The target was the ubiquitin-like protein ATG12 from Plasmodiidae, possibly a single domain of it: MSDTIYYYFPHFNKKPDMRESLKLRRNKKVKVVFRNINGDTILKKNKILINGNETLASLSNFLQKIFNKNENIYLYINNTIKPNLDDFIYDLYELYKISDSLNISYSFTPAY

The starting binder was a minibinder of 73 residues: SIRRLMEAFREFLQNFMEQMEQIMDLFEEEEEAGSISPAELRQLIEMMEDLFEQMIQVTEEFIELLVEELENQ

The predicted pose of the binder on its target:
């Protein structure tokens, strides 16, 4: 890319390749608010900040460690949406956020 | 010179096409992996929107420079 493009076009901003650009977009702190459903154990600290490059599976593992259980944890967004465990937290936050937080419900039994 | 301006805009168009092709490759990878989740799709759409926004801005700058060249005749 020649320097003349930057000379003529001040709004031109050469971005990293698109895969790296996606990774950089996700590199932000996301506020996650946990909510129990189905009468499951209540978290005393239900708010965390997590890097948007983490996946929903990371949150599942986090909850399993906190609860010290070997049981499956079922995660839902806004009590109804069942996201994929391999979804990135930033992507879920951007699509489903309410009041600048990602609201995640957890249960040790399937909600449906 | 107008020639250098035209060459600079051509380089911009080449960069835009390369970046768009990379986004298309990401779409294809996700579709091949099964299906694109709604959250992933939104991210790819936003990346395309960002590229087109830059295209509009740079094209406006290009046109302004061409008009200035005409006015300096």
């Amino acid at each position: 890319m020649s320097d003349t493009i930057y000379y003529y076009f001040p709004h031109f901003n050469k971005k990293p390749d698109m895969r790296e650009s996606l990774k950089l977009r996700r590199n932000k702190k996301v506020k996650v608010v946990f909510r129990n459903i189905n009468g499951d154990t209540i978290l005393k600290k239900n708010k965390i900040l997590i890097n948007g490059n983490e996946t929903l599976a990371s949150l599942s593992n986090f909850l399993q460690k906190i609860f010290n259980k070997n049981e499956n944890i079922y995660l839902y967004i806004n009590n109804t949406i069942k996201p994929n465990l391999d979804d990135f937290i930033y992507d879920l936050y951007e699509l489903y956020k309410i009041s600048d937080s990602l609201n995640i419900s957890y249960s040790f039994t399937p909600a449906y | 010179s107008i020639r250098r301006l035209m060459e600079a805009f051509r380089e911009f168009l080449q960069n835009f096409m390369e970046q768009m092709e990379q986004i298309m490759d990401l779409f294809e990878e996700e579709e091949e992996a099964g299906s694109i989740s709604p959250a992933e799709l939104r991210q790819l759409i936003e990346m395309m929107e960002d590229l087109f926004e830059q295209m509009i801005q740079v094209t406006e700058e290009f046109i302004e420079l061409l008009v200035e060249e005409l006015e300096n005749q």

The binder laid two helices across a site with three parts. Near the target's N-terminus, I5, Y8, F9 and F12 formed a hydrophobic, largely aromatic patch. In the middle, target M18 and L22 lay among the basic residues K15, R19 and R25. Beyond them, the target mixed the acids D87, D91 and E94 with Y90, L92 and L95. All structures and binding effects described here were predicted by computation, and none is an experimental finding. Each step made substitutions in the best design so far, called the reference, and was judged against it.

The first step was F12->L + R42->N. Binder F12, in helix 1, had rested against target I5 and F12, while R42, in helix 2, had touched target L95 and formed a salt bridge with E94. The predicted effect on affinity was beneficial, and the variant became the reference. The leucine reached target M1 and F9 as well as I5 and F12, whereas the asparagine kept only L95. A better fit of leucine in the hydrophobic patch may have outweighed the lost salt bridge, although neither substitution was tested alone.

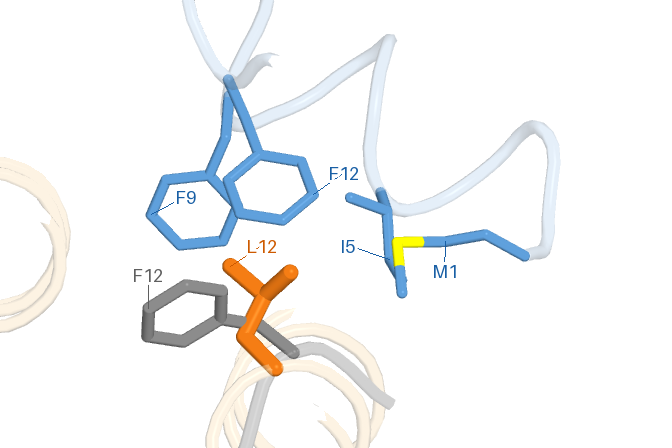
Binder F12->L beside target M1, I5, F9 and F12, with the old side chain in gray, the new one in orange and the target's residues in blue. These views use one predicted model apiece and draw its polar contacts as dashes; the text goes by what most predictions agree on, which may be fewer bonds.

Next came F9->M + I23->V, both in helix 1, where binder F9 had met the target's own F9 and I23 had touched target M18. This form of the binder was predicted to grip the target about as tightly, so the reference stood. The methionine only grazed target F9, and the valine still reached M18. The interface apparently tolerated this modest trimming of two side chains that remained hydrophobic.

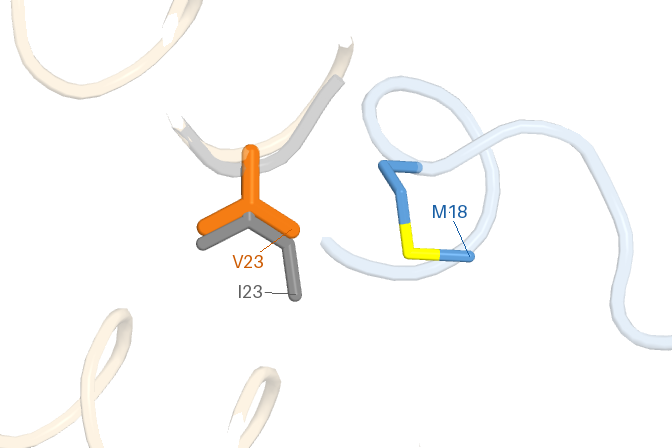
Binder I23->V beside target M18.

In L5->D + Q43->G, the helix 1 leucine had lain against target Y8 and F9. The helix 2 glutamine had touched target L22, Y90 and D91, with hydrogen bonds to R25, D91 and E94. Once the pair was introduced, the binder was predicted to become far weaker, and the variant was dropped. The aspartate hydrogen-bonded to target Y8 but lost F9, and the glycine made no lasting contact. Placing a charge in a hydrophobic patch is usually costly, as is placing glycine in a helix, so either could have been responsible.

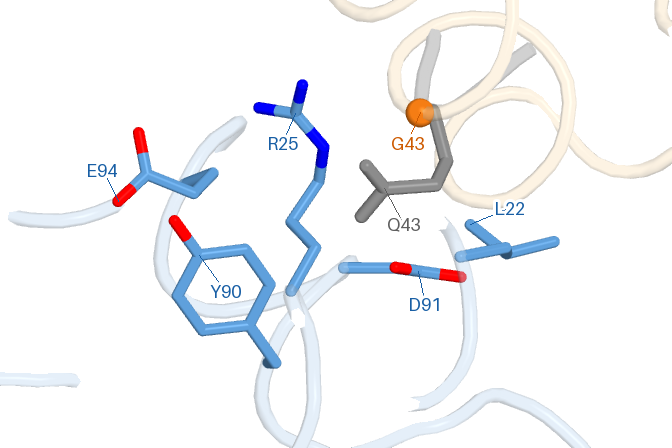
Binder Q43->G with target L22, R25, Y90, D91 and E94.

The fourth step was E29->D + M47->W. Binder E29, in helix 1, had formed a salt bridge with target R19, and M47, in helix 2, had nestled among target M18, L22 and R25. Judged against the reference, the variant's modelled hold was far looser, and it was set aside. No reliable bound arrangement emerged, so new contacts could not be assigned. The tryptophan may have been too bulky for the methionine's place, or the aspartate too short to reach the arginine.

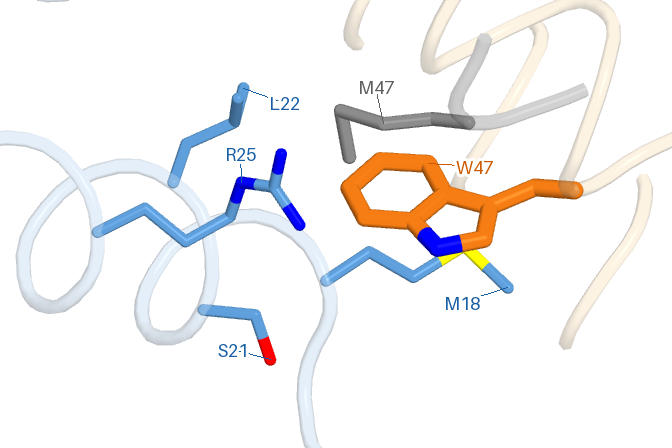
Binder M47->W with target M18, S21, L22 and R25.

L12->F + M55->K restored the original residue where binder L12 had touched target M1, I5, F9 and F12, and altered a helix 2 methionine that had no regular partner on the target. As a variant of the reference, this was a weaker binder in the prediction and was not kept. The phenylalanine met only target F12, and the lysine did not engage the target. The narrower contact may have mattered, but the lysine could also have disturbed the packing between the binder's own helices.

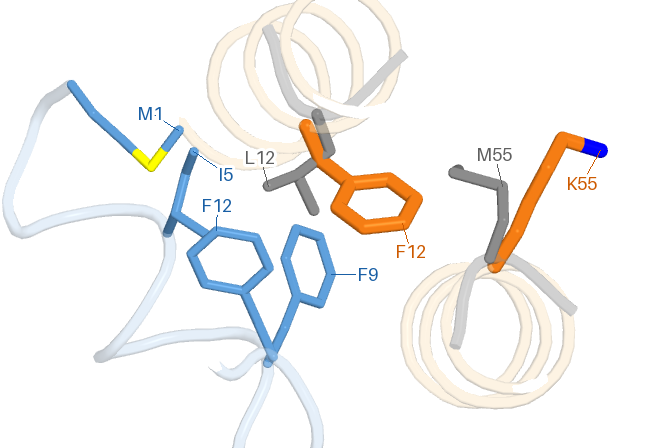
Binder L12->F + M55->K, with target M1, I5, F9 and F12 drawn.

The sixth step, N15->V + E29->Q, changed two helix 1 residues: N15 had touched target M1, and E29 had paired with target R19. The computed effect on affinity was detrimental, leaving the reference in place. The valine touched target K14 instead of M1, the glutamine held R19 by a hydrogen bond alone, and binder L51 lost target K15 and M18. Giving up the charge pair was a plausible cost, though the valine may have contributed.

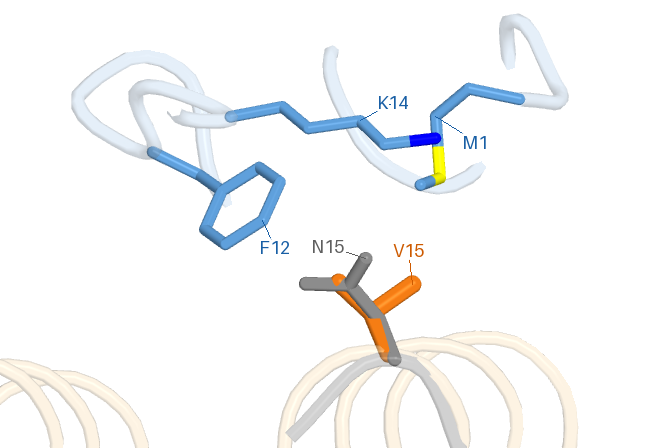
Binder N15->V with target M1, F12 and K14.

Q19->N + Q54->E followed. Binder Q19, in helix 1, had leaned on target M18, while Q54, in helix 2, had touched target F12 and hydrogen-bonded to the backbone of N13. This form was predicted to grip the target more tightly and became the new reference. The asparagine retained target M18, and the glutamate retained F12 while exchanging the backbone bond for a salt bridge with K15. An acid facing this basic stretch was the likeliest source of the gain, but the shorter side chain at position 19 could have shared in it.

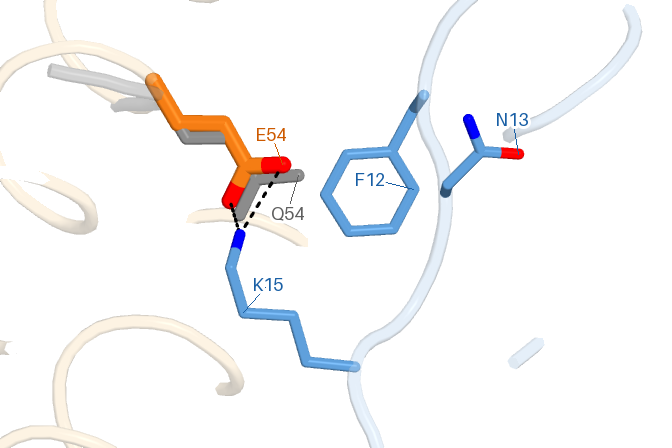
Binder Q54->E with target F12, N13 and K15.

The single substitution E40->T lay early in helix 2, where the glutamate had only brushed target R26 and D91. With it introduced, the binder was expected to be neither tighter nor weaker, and the reference was retained. The threonine was just as marginal to both residues, which suggested that the glutamate had contributed little.

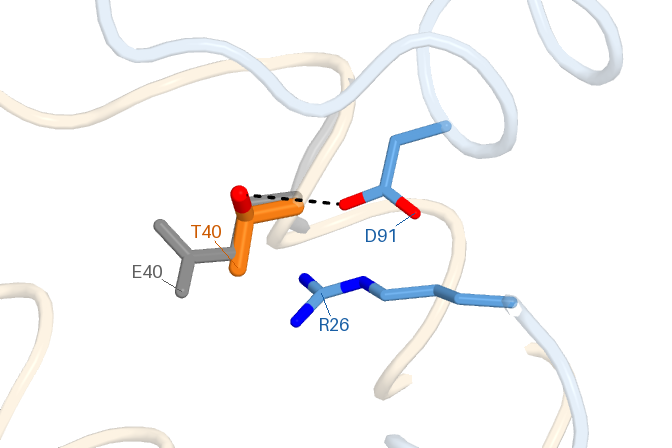
Binder E40->T with target R26 and D91.

P38->S replaced the proline at the start of helix 2, which had made glancing contact with target L95 and Y96. Against the reference, the predicted hold was neither firmer nor looser, and the proline stayed. The serine skimmed the same two residues, so the rigid ring seemed dispensable at this edge of the site.

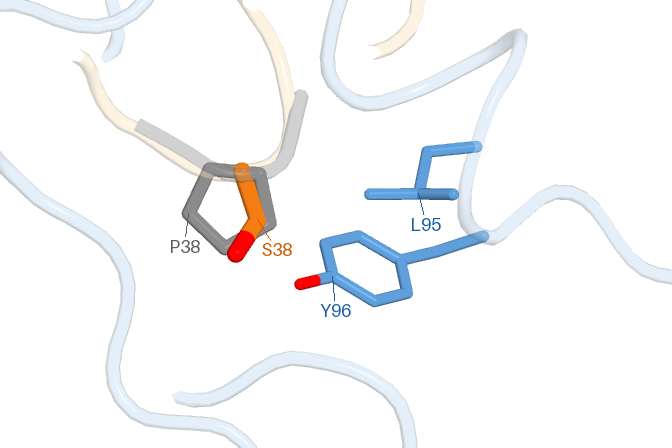
Binder P38->S with target L95 and Y96.

The tenth step, E54->Y, replaced the glutamate that touched target F12 and paired with K15. The variant was computed to be a weaker binder than the reference and was discarded. The tyrosine kept target F12 and bonded to the backbone of N13, much as the original glutamine had, but made no salt bridge. Since nothing else was substituted, this supported the inference that negative charge at position 54 was worth more than a neutral hydrogen bond or added aromatic surface.

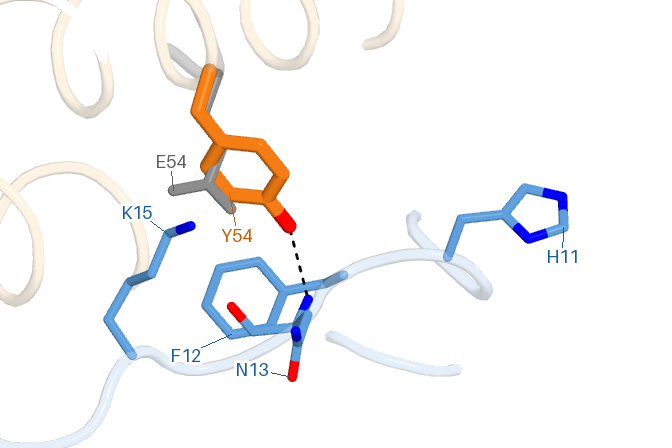
Binder E54->Y with target H11, F12, N13 and K15.

In F9->I + E40->D, binder F9 had rested against target F9, and E40 had lain at the fringe of target R26 and D91. The predicted effect on affinity was strongly detrimental, and neither substitution was kept. The isoleucine scarcely reached target F9. The aspartate gained salt bridges with target R25 and R26 but sat close to the like-charged D91, and binder S37, A39 and N42 lost target D87, L92 and L95, respectively. Repulsion may have shifted this end of helix 2, or the branched isoleucine may have filled the ring's place less well than methionine. In either case, new salt bridges did not ensure a better design.

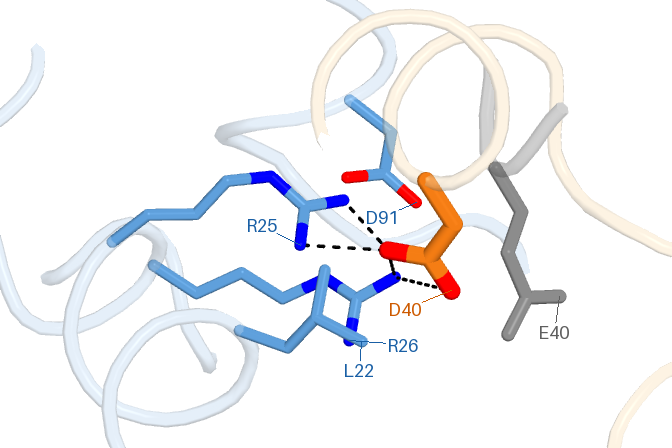
Binder E40->D with target L22, R25, R26 and D91.

Q43->T shortened the helix 2 glutamine that touched target L22, Y90 and D91 and hydrogen-bonded to R25, D91 and E94. Once it was introduced, the binder became tighter in the prediction, and this design took over as the reference. The threonine kept target Y90 and D91, including the hydrogen bond to D91. Nearby, binder E46 gained a hydrogen bond to target Y90, and M47 gained contact with target S21. The compact side chain probably let its neighbours settle against the target while, unlike glycine, keeping a foothold of its own.

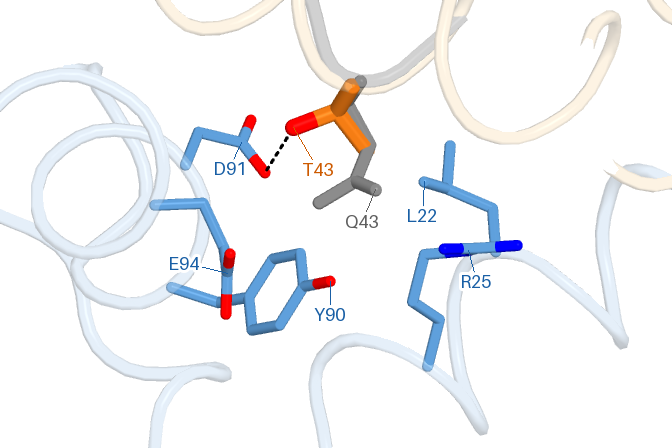
Binder Q43->T with target L22, R25, Y90, D91 and E94.

The thirteenth step was N15->L, at the helix 1 asparagine that touched target M1. Judged against the reference, the modelled hold was about as firm, and the asparagine remained. The leucine reached target F12 as well as M1, but this extra hydrophobic contact brought no evident benefit, for reasons the contacts did not reveal.

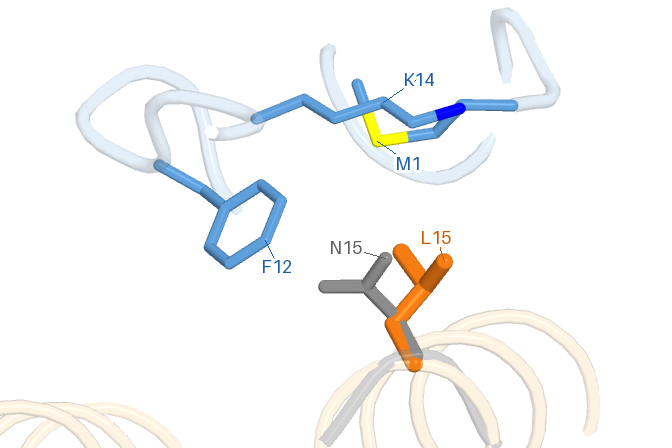
Binder N15->L with target M1, F12 and K14.

E40->V + E46->L removed two acids from helix 2. Binder E40 had grazed target R26 and D91, while E46 had paired with target R25 and hydrogen-bonded to Y90, close to the like-charged E94. The variant was predicted to be an equally effective binder and was not adopted. The valine stayed peripheral, and the leucine lay against target E94. Relief from repulsion may have balanced the loss of the polar bonds.

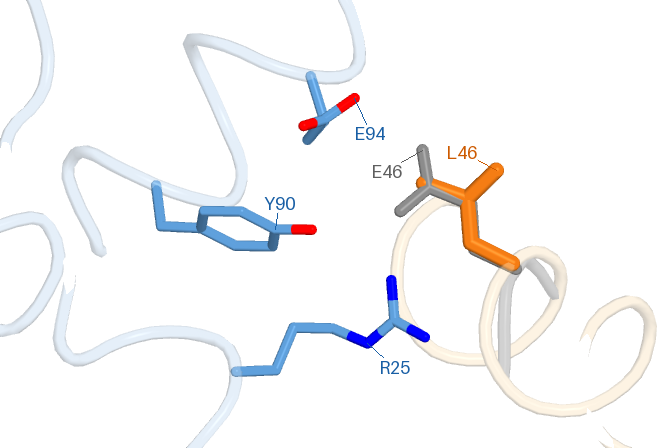
Binder E46->L with target R25, Y90 and E94.

R4->F + L26->E acted near opposite ends of helix 1. Binder R4 had hydrogen-bonded to target T4 and rested on Y8, and L26 had covered target M18 and R19. The expected effect on affinity was severely detrimental, so the reference stood. The phenylalanine kept only target Y8, and the glutamate kept only M18, forming no salt bridge with R19. Binder N19 also lost target M18, and T43 lost target Y90. A charge pressed against the methionine was a likely penalty, though the missing arginine may have mattered too.

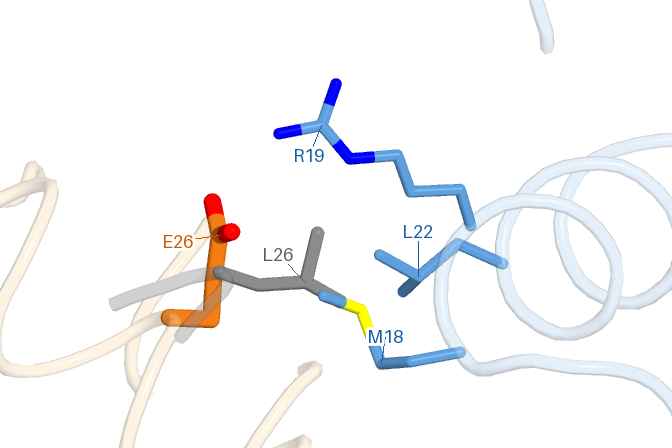
Binder L26->E with target M18, R19 and L22.

F62->M changed a helix 2 ring that contacted target F9. This form was predicted to grip the target just as tightly, and the reference was unchanged. The methionine met the same residue, suggesting that the position called for hydrophobic surface without requiring an aromatic ring.

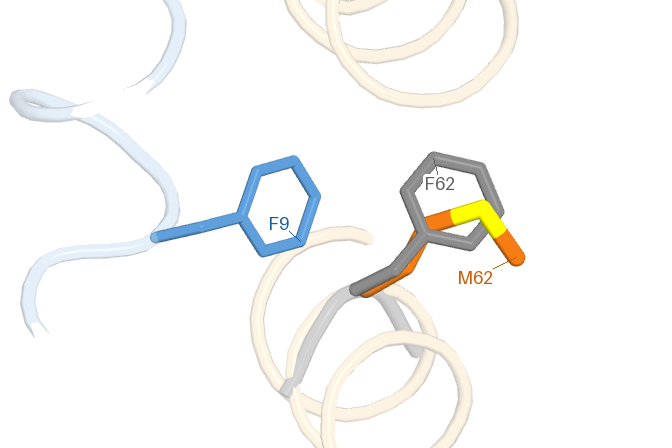
Binder F62->M beside target F9.

In L12->F + N42->F, binder L12 had spanned target M1, I5, F9 and F12, and N42 had touched target L95. With both introduced, the modelled binder became neither tighter nor weaker, and the pair was not carried forward. The ring at position 12 met only target I5 and F12, while that at 42 lay against E94 and L95. Binder A8 exchanged target I5 for Y8 and F9. Helix 1 seemed able to adjust to the larger residue, although a gain at position 42 could have masked a loss at 12.

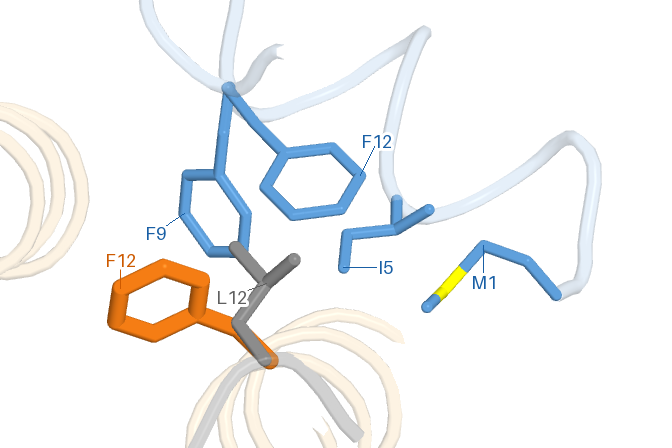
Binder L12->F with target M1, I5, F9 and F12.

N15->Y + L51->Y put a tyrosine in each helix, where binder N15 had touched target M1 and binder L51 had rested against target K15. Judged against the reference, the predicted hold was far looser, and the variant was rejected. Binder Y15 added target F12 and K14 and a hydrogen bond to the backbone of K15, while Y51 added target M18. However, binder N19 lost target M18, and L26 lost target R19. One or both rings may have crowded the middle of the site and pushed helix 1 away.

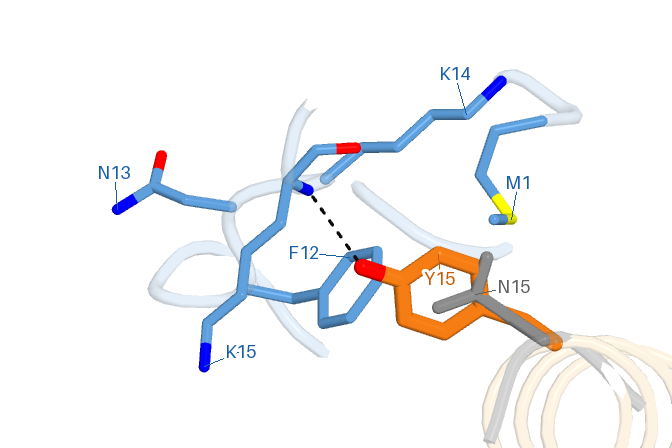
Binder N15->Y with target M1, F12, N13, K14 and K15.

L12->F + L65->R replaced the helix 1 leucine that spanned target M1, I5, F9 and F12, together with one late in helix 2 that had touched target Y8 and F9. As a variant of the reference, it was computed to bind about equally well and did not displace it. The phenylalanine again met target I5 and F12. The arginine lost target F9 but stayed against Y8 and hydrogen-bonded to its backbone, perhaps an even trade. Two neutral results with phenylalanine at position 12 implied that any advantage of leucine was modest or depended on context, and cast more suspicion on M55->K in the fifth step.

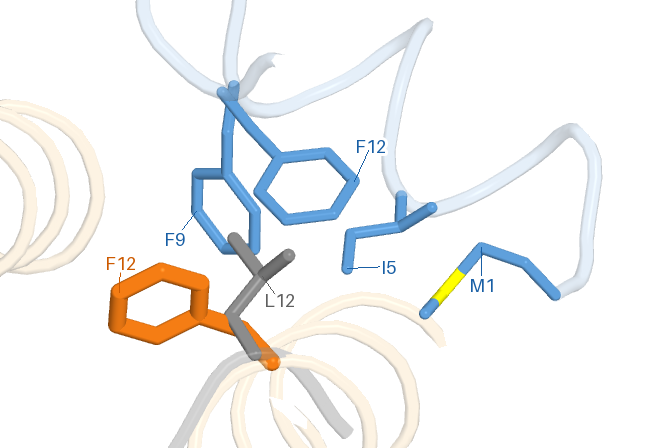
Binder L12->F with target M1, I5, F9 and F12.

The best design overall carried F12->L + Q19->N + R42->N + Q43->T + Q54->E and was predicted to bind far better than the starting binder, through a confidently modelled interface. Its sequence was: SIRRLMEAFRELLQNFMENMEQIMDLFEEEEEAGSISPAELNTLIEMMEDLFEEMIQVTEEFIELLVEELENQ

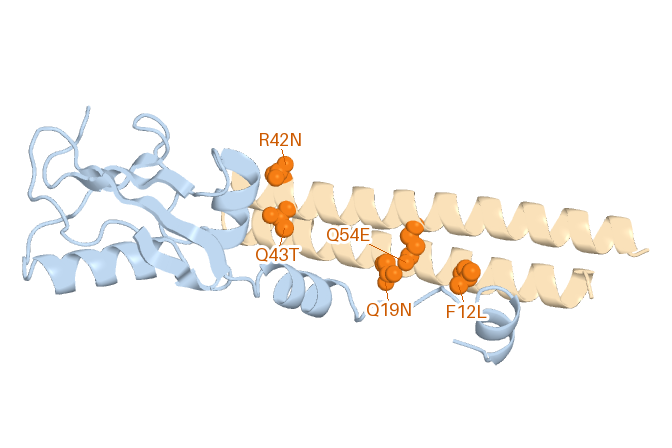
The whole final complex, with the target in pale blue, the binder in pale orange and the side chains that differ from the start as orange spheres.

The predictions favored a binder that covered the target's aromatic patch with hydrophobic side chains at positions 5, 9, 12, 58 and 62, and enclosed target M18 with moderately sized ones at 23, 26 and 47. They favored acids facing the basic residues, most clearly glutamate at binder position 54 against target K15, and probably at 29 against target R19. At binder position 43 they preferred a compact threonine that could still hydrogen-bond to target D91. Position 38 accepted serine, and 40 accepted threonine or valine. The things to avoid were less certain, since each came in a pair of substitutions: acids in place of binder L5 or L26, aspartate at 40 beside target D91, glycine at 43, lysine at 55, and bulky rings at 15, 47 or 51.